# Reading a glycosylase loop, one mutation at a time

## The site and the starting design

The most distinctive feature of this site is a single phenylalanine, carried on a surface loop between a proline and a serine and ringed by basic side chains. The target is uracil-DNA glycosylase from Physcomitrium patens, an enzyme that removes uracil from DNA. The binder is a helical miniprotein of 70 residues.

Target sequence: MSLSLPSGWEEFIISMADELDEIVTILKREMDNGVIIFSALNDVLRAFYETPLSDVRVVMLGQEPYKGIGKANGLSFSVNKGYLVPPSLTNIFKEISDEIKSFHIPPHGDLTKWCKQGILLLNSALTTESGSNRSHDTLWQRFTKTCIRLCSAKGGVVFVLWRKTASTFDKEIDTSKNIILKAAHPSPFSANKGFFGCNHFTIINDLLDTPIDWNL

Starting binder sequence: MDPPSMENKELKKELKKFLEEKYGFDFEKLSKGVKTFEGFLDKLKKSGLFKNDEDWDDLVDDLHDIIDNV

In silico complex, binder last:
């Protein structure tokens, strides 16, 4: 549990306090009924702590936390060290390696170093129930859309939307001030159908004043 | 990464559970004679069991999560 609000997100979190209280009430009821919730509660807002709003240059939108004790770390696509790199993240690393010759495929999937360079690793839903798929999508929708609108209003942000349904966030993004990059989802079910060859890691670095070092 | 195979017992188990519980599909019948999950998805899409693109896209989103948790 953090003793302070995440830097640059204070007004956002305070403005969403009633929404967050309602979410916490629902999560507590589920846990009281024996439902296991991912990520760990201390990690739920981690993306905001790792990437202050003023630092956000890229928003990379994922779906929901991984369902495994200790696996998810509060950052989209990211997995804690000591856990196998999931297939989608393996494909992300493969695409970066194909695009950027100085990239070395890491022996882990902890993406914290990307966050430190201004990438907000945001999931559409910040929690999920064990044994269910995307069970909290509706629960987090207003919170997540408000976050995206705030990043959009700041401007100068590259929004990375890898899947058709992530595109529903399009109308929250002002394209006169920001850039949207779209491709298929990196999972093995769709990577060969529009993710591999997307060139997004190169495009991001061409767009940014200071390029991202994707190495971990 | 090798394409996912229908011989992957953990993935097959989770897909069977998901499809039967959420949609009531007969996974064994639908998967008969199919060697890859890509081929299975092609067969499932062609089956006519999904009336609109939104429902299909919703299924595909769940599949992305399932394979990353196997």
């Amino acid at each position: 549990m953090s003793l302070s609000l995440p830097s640059g997100w204070e007004e956002f979190i305070i403005s969403m306090a009633d929404e967050l209280d309602e979410i916490v009430t629902i999560l507590k009821r589920e846990m009281d009924n024996g439902v296991i919730i991912f990520s760990a509660l201390n990690d739920v807002l981690r993306a905001f702590y790792e990437t202050p709003l003023s630092d956000v240059r890229v928003v990379m939108l994922g779906q929901e936390p991984y369902k495994g004790i200790g696996k998810a770390n509060g950052l989209s696509f990211s997995v804690n060290k000591g856990y196998l790199v999931p297939p989608s993240l393996t494909n992300i690393f493969k695409e970066i390696s194909d695009e950027i010759k100085s990239f070395h495929i890491p022996p882990h999937g902890d993406l914290t170093k990307w966050c430190k360079q201004g990438i907000l690793l945001l999931n559409s839903a910040l929690t999920t129930e064990s044994g269910s798929n995307r069970s909290h999508d509706t629960l987090w929708q207003r919170f997540t859309k408000t976050c995206i609108r705030l990043c959009s209003a700041k401007g100068g942000v590259v929004f990375v939307l890898w899947r058709k349904t992530a595109s529903t966030f399009d109308k929250e993004i002002d394209t006169s001030k920001n850039i949207i990059l779209k491709a298929a989802h990196p999972s093995p079910f769709s990577a060969n159908k529009g993710f591999f060859g997307c060139n997004h890691f190169t495009i991001i670095n061409d767009l940014l004043d200071t390029p991202i070092d994707w190495n971990l | 990464m090798d394409p996912p195979s229908m011989e992957n017992k953990e993935l097959k188990k989770e897909l069977k559970k998901f499809l039967e519980e959420k949609y009531g599909f007969d996974f064994e019948k639908l998967s008969k004679g199919v060697k890859t999950f890509e081929g299975f998805l092609d067969k499932l899409k062609k089956s006519g069991l999904f009336k609109n693109d939104e429902d299909w896209d919703d299924l595909v989103d769940d599949l992305h999560d399932i394979i990353d948790n196997v």

The phenylalanine is F189 of the target. In the starting model, the binder's F37 and L41 on helix 3 and L63 and I67 on helix 4 all touch it. Around this greasy centre the binder is strongly acidic: E38 and D42 pair with the target's K193, D57 with K164, D58 and D62 with R134, and D61 with R163. At the far end of helix 4, D68 hydrogen-bonds to S88 of the target.

Every verdict on binding here derives from a computed score of the interface, and the structures are models too; nothing is measured. Each mutant is compared with the parent sequence, the best design up to that point.

## The K193 edge and the F189 contact

The first mutant combines E38R on helix 3 with L63F on helix 4. It is predicted to weaken binding severely, and the parent sequence stays. In the parent, E38 lies against the target's K193 and forms a salt bridge with it; R38 instead sets positive charge beside positive charge. F63 still touches F189, as L63 does, though it is bulkier. Repulsion at K193 probably contributes, but the pair cannot be separated.

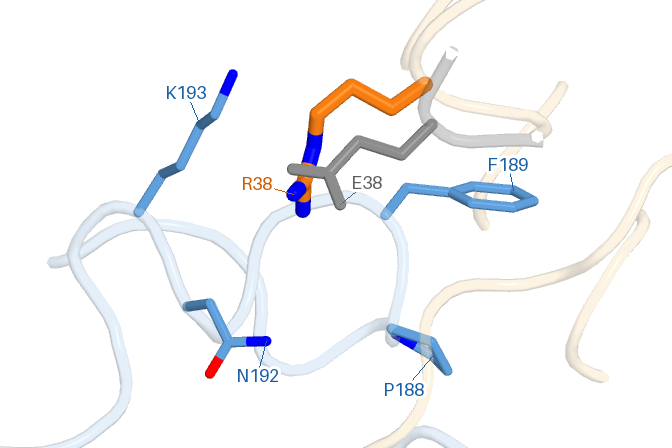
Close-up of E38R, with the old side chain in gray, the new one in orange and the target's P188, F189, N192 and K193 in blue. In every panel, a dashed line is a polar contact in that particular model; the text counts only contacts that most of the models share.

The next mutant is F18L, on helix 1. Predicted binding is unchanged, so the parent sequence is kept. F18 only grazes the target's N133, while L18 makes fuller contact with it, and the neighbouring K17 gains a hydrogen bond to the backbone of G131. The likely reason for so little effect is that the position sits at the margin, where one nonpolar side chain can stand in for another.

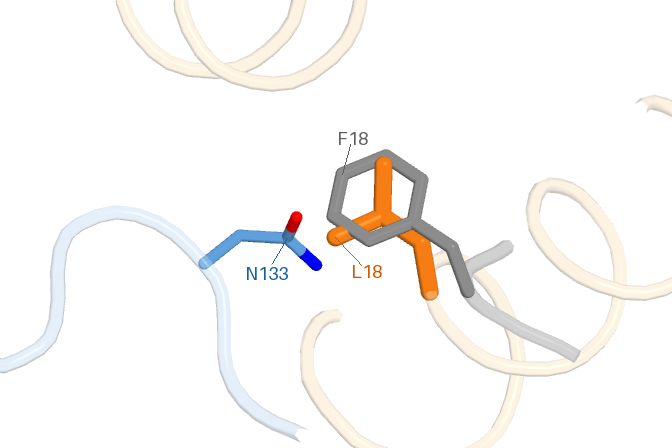
Close-up of F18L beside the target's N133.

L63K and D68T, both on helix 4, come together in the following mutant. The predicted effect is strongly negative, and the parent sequence is retained. L63 normally rests on F189, and D68 reaches Y66, P86 and S88 of the target, bonding to both the side chain and the backbone of S88. With both mutations, the model no longer settles on a trustworthy arrangement, so there are no new contacts to read. A charged lysine is a poor match for F189, which may be part of the problem, but the share of each mutation is unknown.

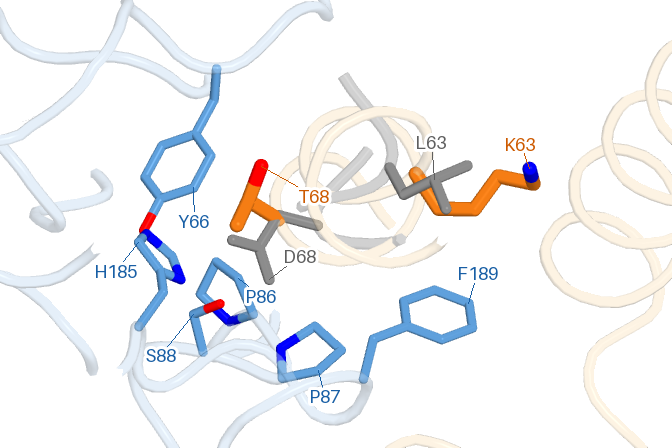
Close-up of D68T and L63K, with the target's Y66, P86, P87, S88, H185 and F189.

E38S returns to helix 3 as a single mutation. The modelled interaction is essentially as strong as before, and the parent sequence remains in place. The salt bridge to K193 disappears, and S38 hardly reaches that lysine. Losing the pair seems affordable, perhaps because serine is small and uncharged and so brings no repulsion of its own.

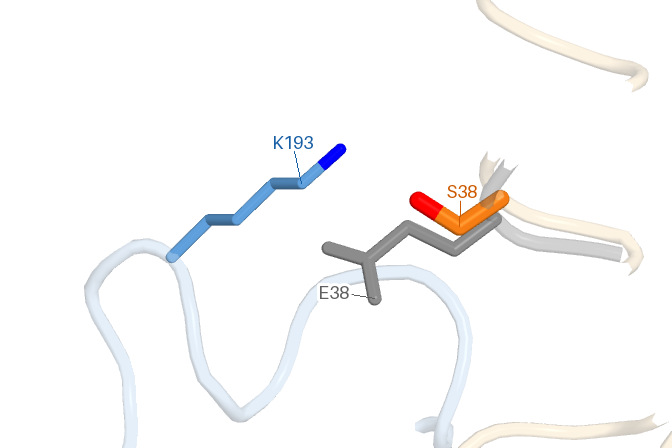
Close-up of E38S beside the target's K193.

## Helix 4 between the serine loop and E64

H64D and D65L change two adjacent residues on helix 4. Together they are predicted to strengthen binding, and both are carried forward into a new parent sequence. H64 touches the target's H185 and S187 and hydrogen-bonds to S187; D64 keeps all of this and adds a hydrogen bond to S190. D65 hydrogen-bonds to Q63 but lies near E64, another acid. L65 gives up that bond, still covers Q63 and E64, and spreads onto N133 and R134. Relief from the like charges at E64 is a plausible part of the gain, though the two mutations are never separated here.

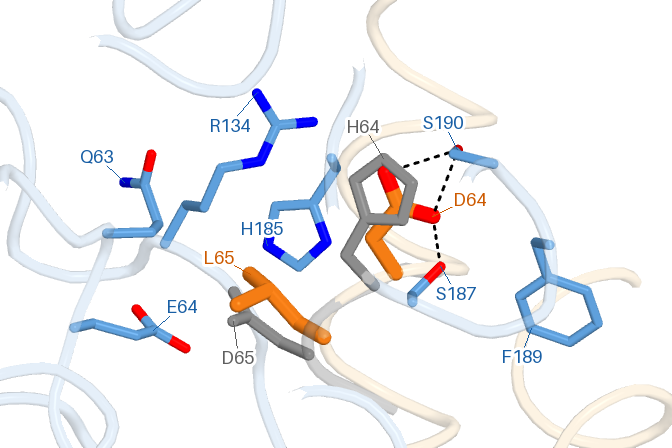
Close-up of H64D and D65L, with the target's Q63, E64, R134, H185, S187, F189 and S190.

The mutant I67A trims a side chain one turn before the end of helix 4's contact with the target. Predicted binding is unchanged, and the parent sequence stands. I67 touches P87, P188 and F189; A67 loses P87 but keeps the other two. The smaller side chain is still nonpolar, which may be enough here.

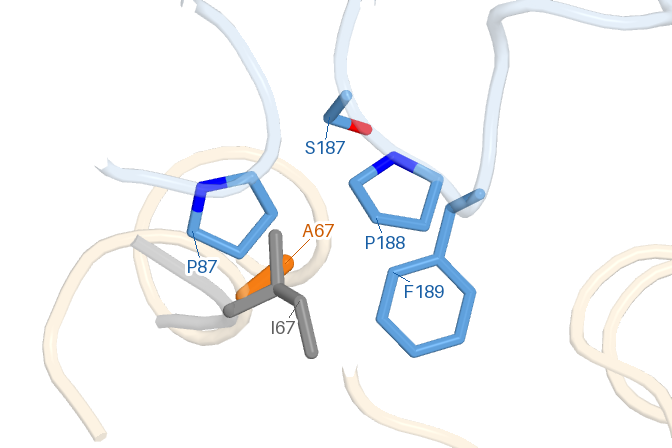
Close-up of I67A, with the target's P87, S187, P188 and F189.

## The binder's two faces of F189, and R134 nearby

P3S lies in the loop at the start of the binder. It is expected to leave affinity where it was, and the parent sequence is not replaced. Neither P3 nor S3 holds a steady contact with the target, which fits the lack of effect.

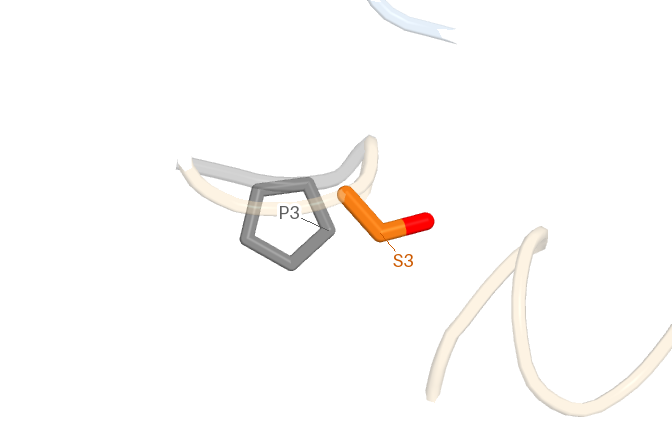
Close-up of P3S, with no target residue near enough to be drawn.

F37P replaces an aromatic residue on helix 3. The modelled interaction gets stronger, and P37 joins D64 and L65 in the parent sequence. F37 touches F189 alone, whereas the smaller P37 touches both P188 and F189. Next to it, E38 regains its salt bridge with K193, while D64 loses its hydrogen bond to S190. The broader nonpolar contact may account for the improvement.

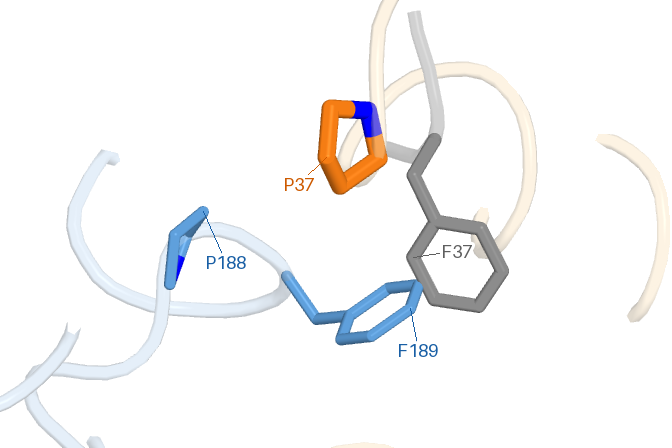
Close-up of F37P, the old binder laid onto the new pose, with the target's P188 and F189.

D58E lengthens an acidic side chain on helix 4. The computed binding neither rises nor falls, so the parent sequence continues. D58 forms a salt bridge with the target's R134, and its backbone hydrogen-bonds to the same residue; E58 scarcely meets it. D62 gains a hydrogen bond to N133, which might offset part of the loss.

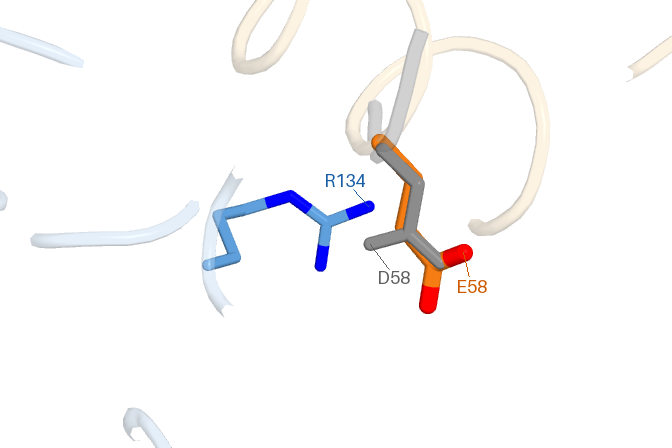
Close-up of D58E beside the target's R134.

P37L puts a larger nonpolar residue at the position on helix 3. Predicted binding is reduced, and P37 stays in the parent sequence. L37 touches the same P188 and F189. Elsewhere, E38 loses its contact and salt bridge with K193 and D58 pulls back from R134, while D64 bonds to S190 again and I67 reaches P87. Since the direct contacts match, they do not explain the drop.

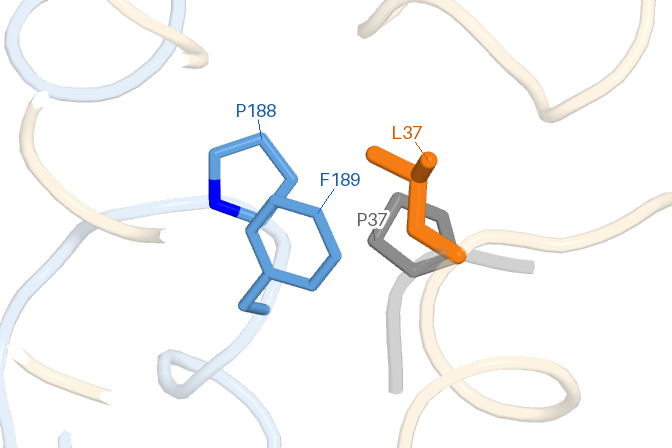
Close-up of P37L, with the target's P188 and F189.

P37V tests a nonpolar side chain of intermediate size. This time the prediction is level with the parent sequence, which is kept. V37 also rests on P188 and F189, and the E38 salt bridge with K193 and the D58 contact with R134 are again absent. Valine is less bulky than leucine, so size may matter, but the contacts alone do not settle it.

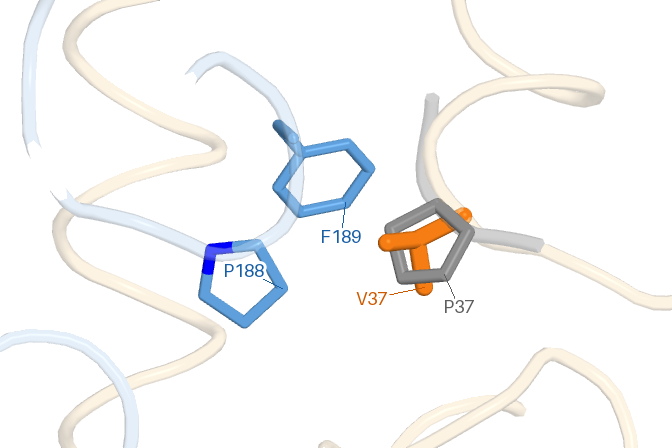
Close-up of P37V, with the target's P188 and F189.

## The S88 end of helix 4 and the core around F189

L41M on helix 3 is paired with D68M on helix 4. The mutant is predicted to bind far more weakly, and the parent sequence is unaltered. M41 still touches F189, as L41 does. M68 keeps Y66 and picks up F77 and H185, but the hydrogen bonds to S88 and K71 are gone, and D58 also loses its salt bridge with R134. Methionine's side chain cannot replace the charge or hydrogen bonding of aspartate, a likely factor, although L41M shares the result.

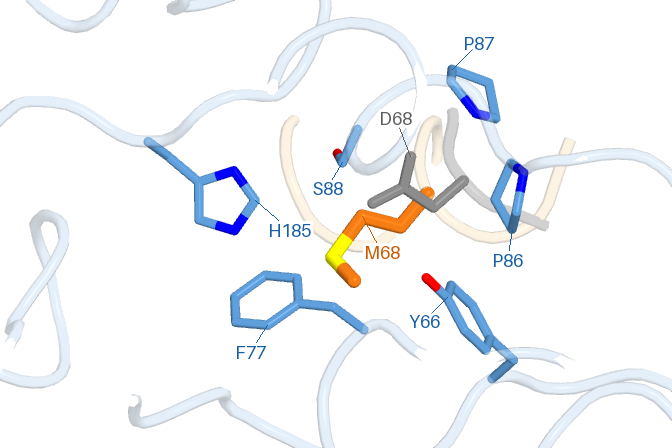
Close-up of D68M, with the target's Y66, F77, P86, P87, S88 and H185.

I66P and D68N both fall on helix 4. The modelled interaction becomes much weaker, and neither mutation is adopted. I66 only skims N133, while D68 holds S88 through its side chain and K71 through its backbone. The mutant gives no reliable arrangement to inspect. Proline tends to disrupt a helix, which could unsettle the whole segment, but the effect of D68N cannot be told apart from it.

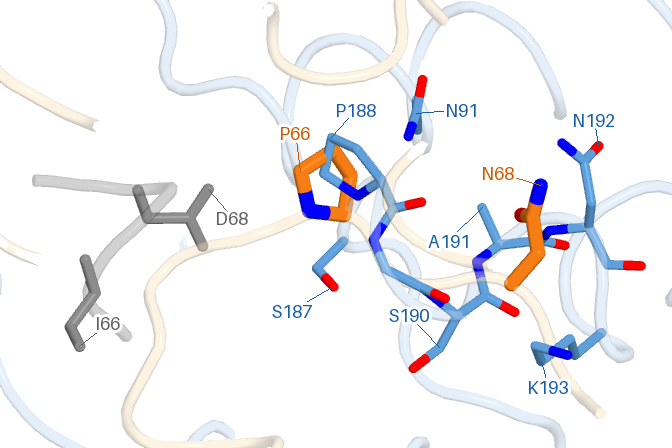
Close-up of D68N and I66P, the variant laid onto the earlier design's pose, with the target's N91, S187 to K193 and the residues between.

L15F on helix 1 comes with D64T on helix 4. This mutant is expected to reduce affinity, and the parent sequence holds. F15 touches F189, just as L15 does. T64 keeps the hydrogen bond to S187 but leaves H185, and the E38 salt bridge with K193 is lost. P4, D62 and N69 gain contacts with P188, N133 and Y66, respectively. Replacing an acid with a neutral residue may cost something beside H185, yet the larger F15 is an equally open explanation.

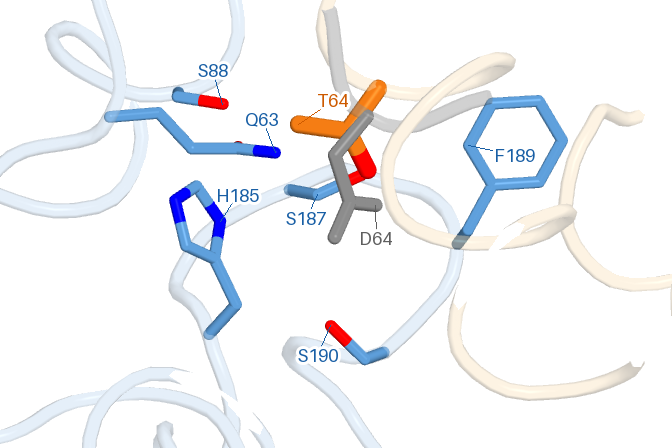
Close-up of D64T, with the target's Q63, S88, H185, S187, F189 and S190.

D68K reverses the charge near the end of helix 4, this time alone. Predicted binding is reduced, and D68 remains. K68 hydrogen-bonds to the backbone of E64 and touches Y66, but every contact with S88, P86 and K71 is lost. D62 and D64 gain hydrogen bonds to N133 and S190. These do not make up for the change, probably because lysine cannot reproduce aspartate's bonds to S88.

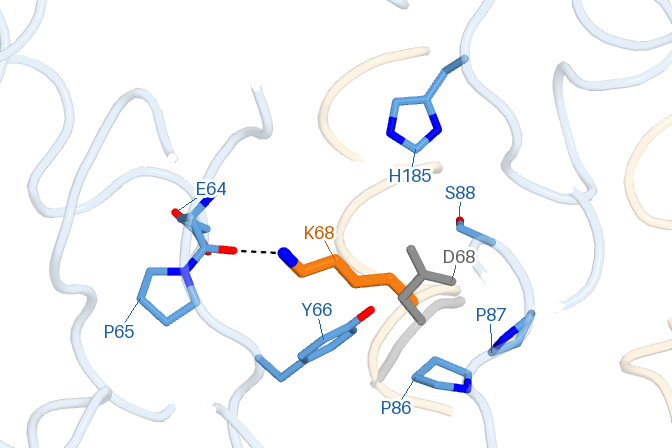
Close-up of D68K, with the target's E64, P65, Y66, P86, P87, S88 and H185.

L63Y isolates an aromatic replacement at the centre of helix 4. The predicted effect is negative and large, and L63 is kept. Y63 still touches F189, though the E38 salt bridge with K193 disappears. The added bulk and the polar hydroxyl are possible causes; the listed contacts do not decide between them.

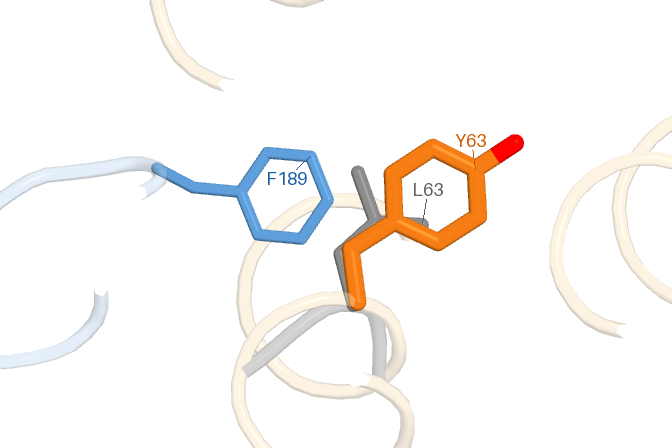
Close-up of L63Y beside the target's F189.

D68F places an aromatic side chain where D68 meets S88. The modelled interaction is greatly weakened, and the parent sequence is again unchanged. The binder shifts in its pose: F68 leaves S88 for P87, P188 and F189, while L15 loses F189 and P37 loses P188. D58 now pairs with K164, and V60 meets F189. A bulky nonpolar side chain cannot make aspartate's hydrogen bonds, and its attraction to other nonpolar residues may help draw the binder out of place.

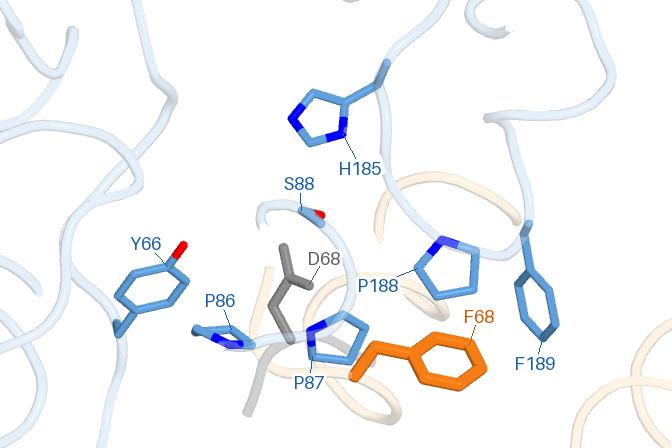
Close-up of D68F, with the target's Y66, P86, P87, S88, H185, P188 and F189.

The best design overall carries F37P, H64D and D65L, and its predicted binding is much stronger than that of the starting design.

Final binder sequence: MDPPSMENKELKKELKKFLEEKYGFDFEKLSKGVKTPEGFLDKLKKSGLFKNDEDWDDLVDDLDLIIDNV

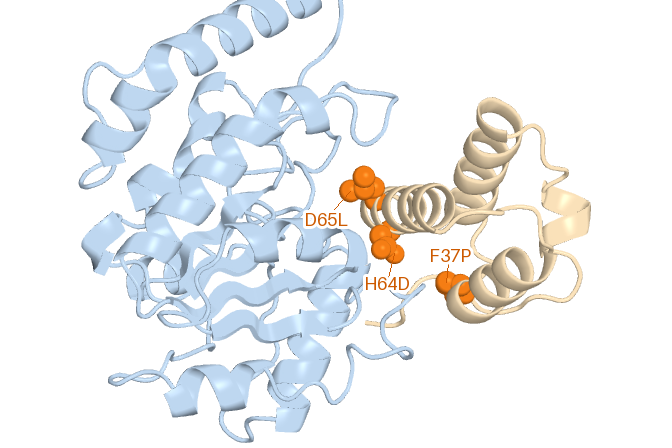
The whole final complex, target in pale blue and binder in pale orange, with the side chains that differ from the start shown as orange spheres.

## What this target wants from a binder

The predictions favor a compact nonpolar cluster around F189. Leucine at position 63 is its most sensitive member: tyrosine alone is strongly disfavored, and phenylalanine and lysine appear only in poor combinations. At position 37, proline is favored over phenylalanine and leucine, with valine about equal to proline, so a modest nonpolar side chain seems the safest choice. Position 67 tolerates alanine.

Position 68 calls for aspartate, which bonds to S88. Lysine and phenylalanine are each disfavored on their own, phenylalanine more so; threonine, methionine and asparagine also fare badly, but always beside a second mutation.

At 64 and 65, the predictions favor aspartate facing S187 and leucine over Q63, E64, N133 and R134, with credit shared between them. An added acid near E64 is best treated with caution.

Acidic residues suit the basic rim of K164, R163, R134 and K193, but not every pair is essential: E38S and D58E each leave the prediction unchanged. Arginine facing K193 looks unwise on charge grounds, though it is never tested alone. Positions 3 and 18 offer more freedom, at least for the single replacements tried there.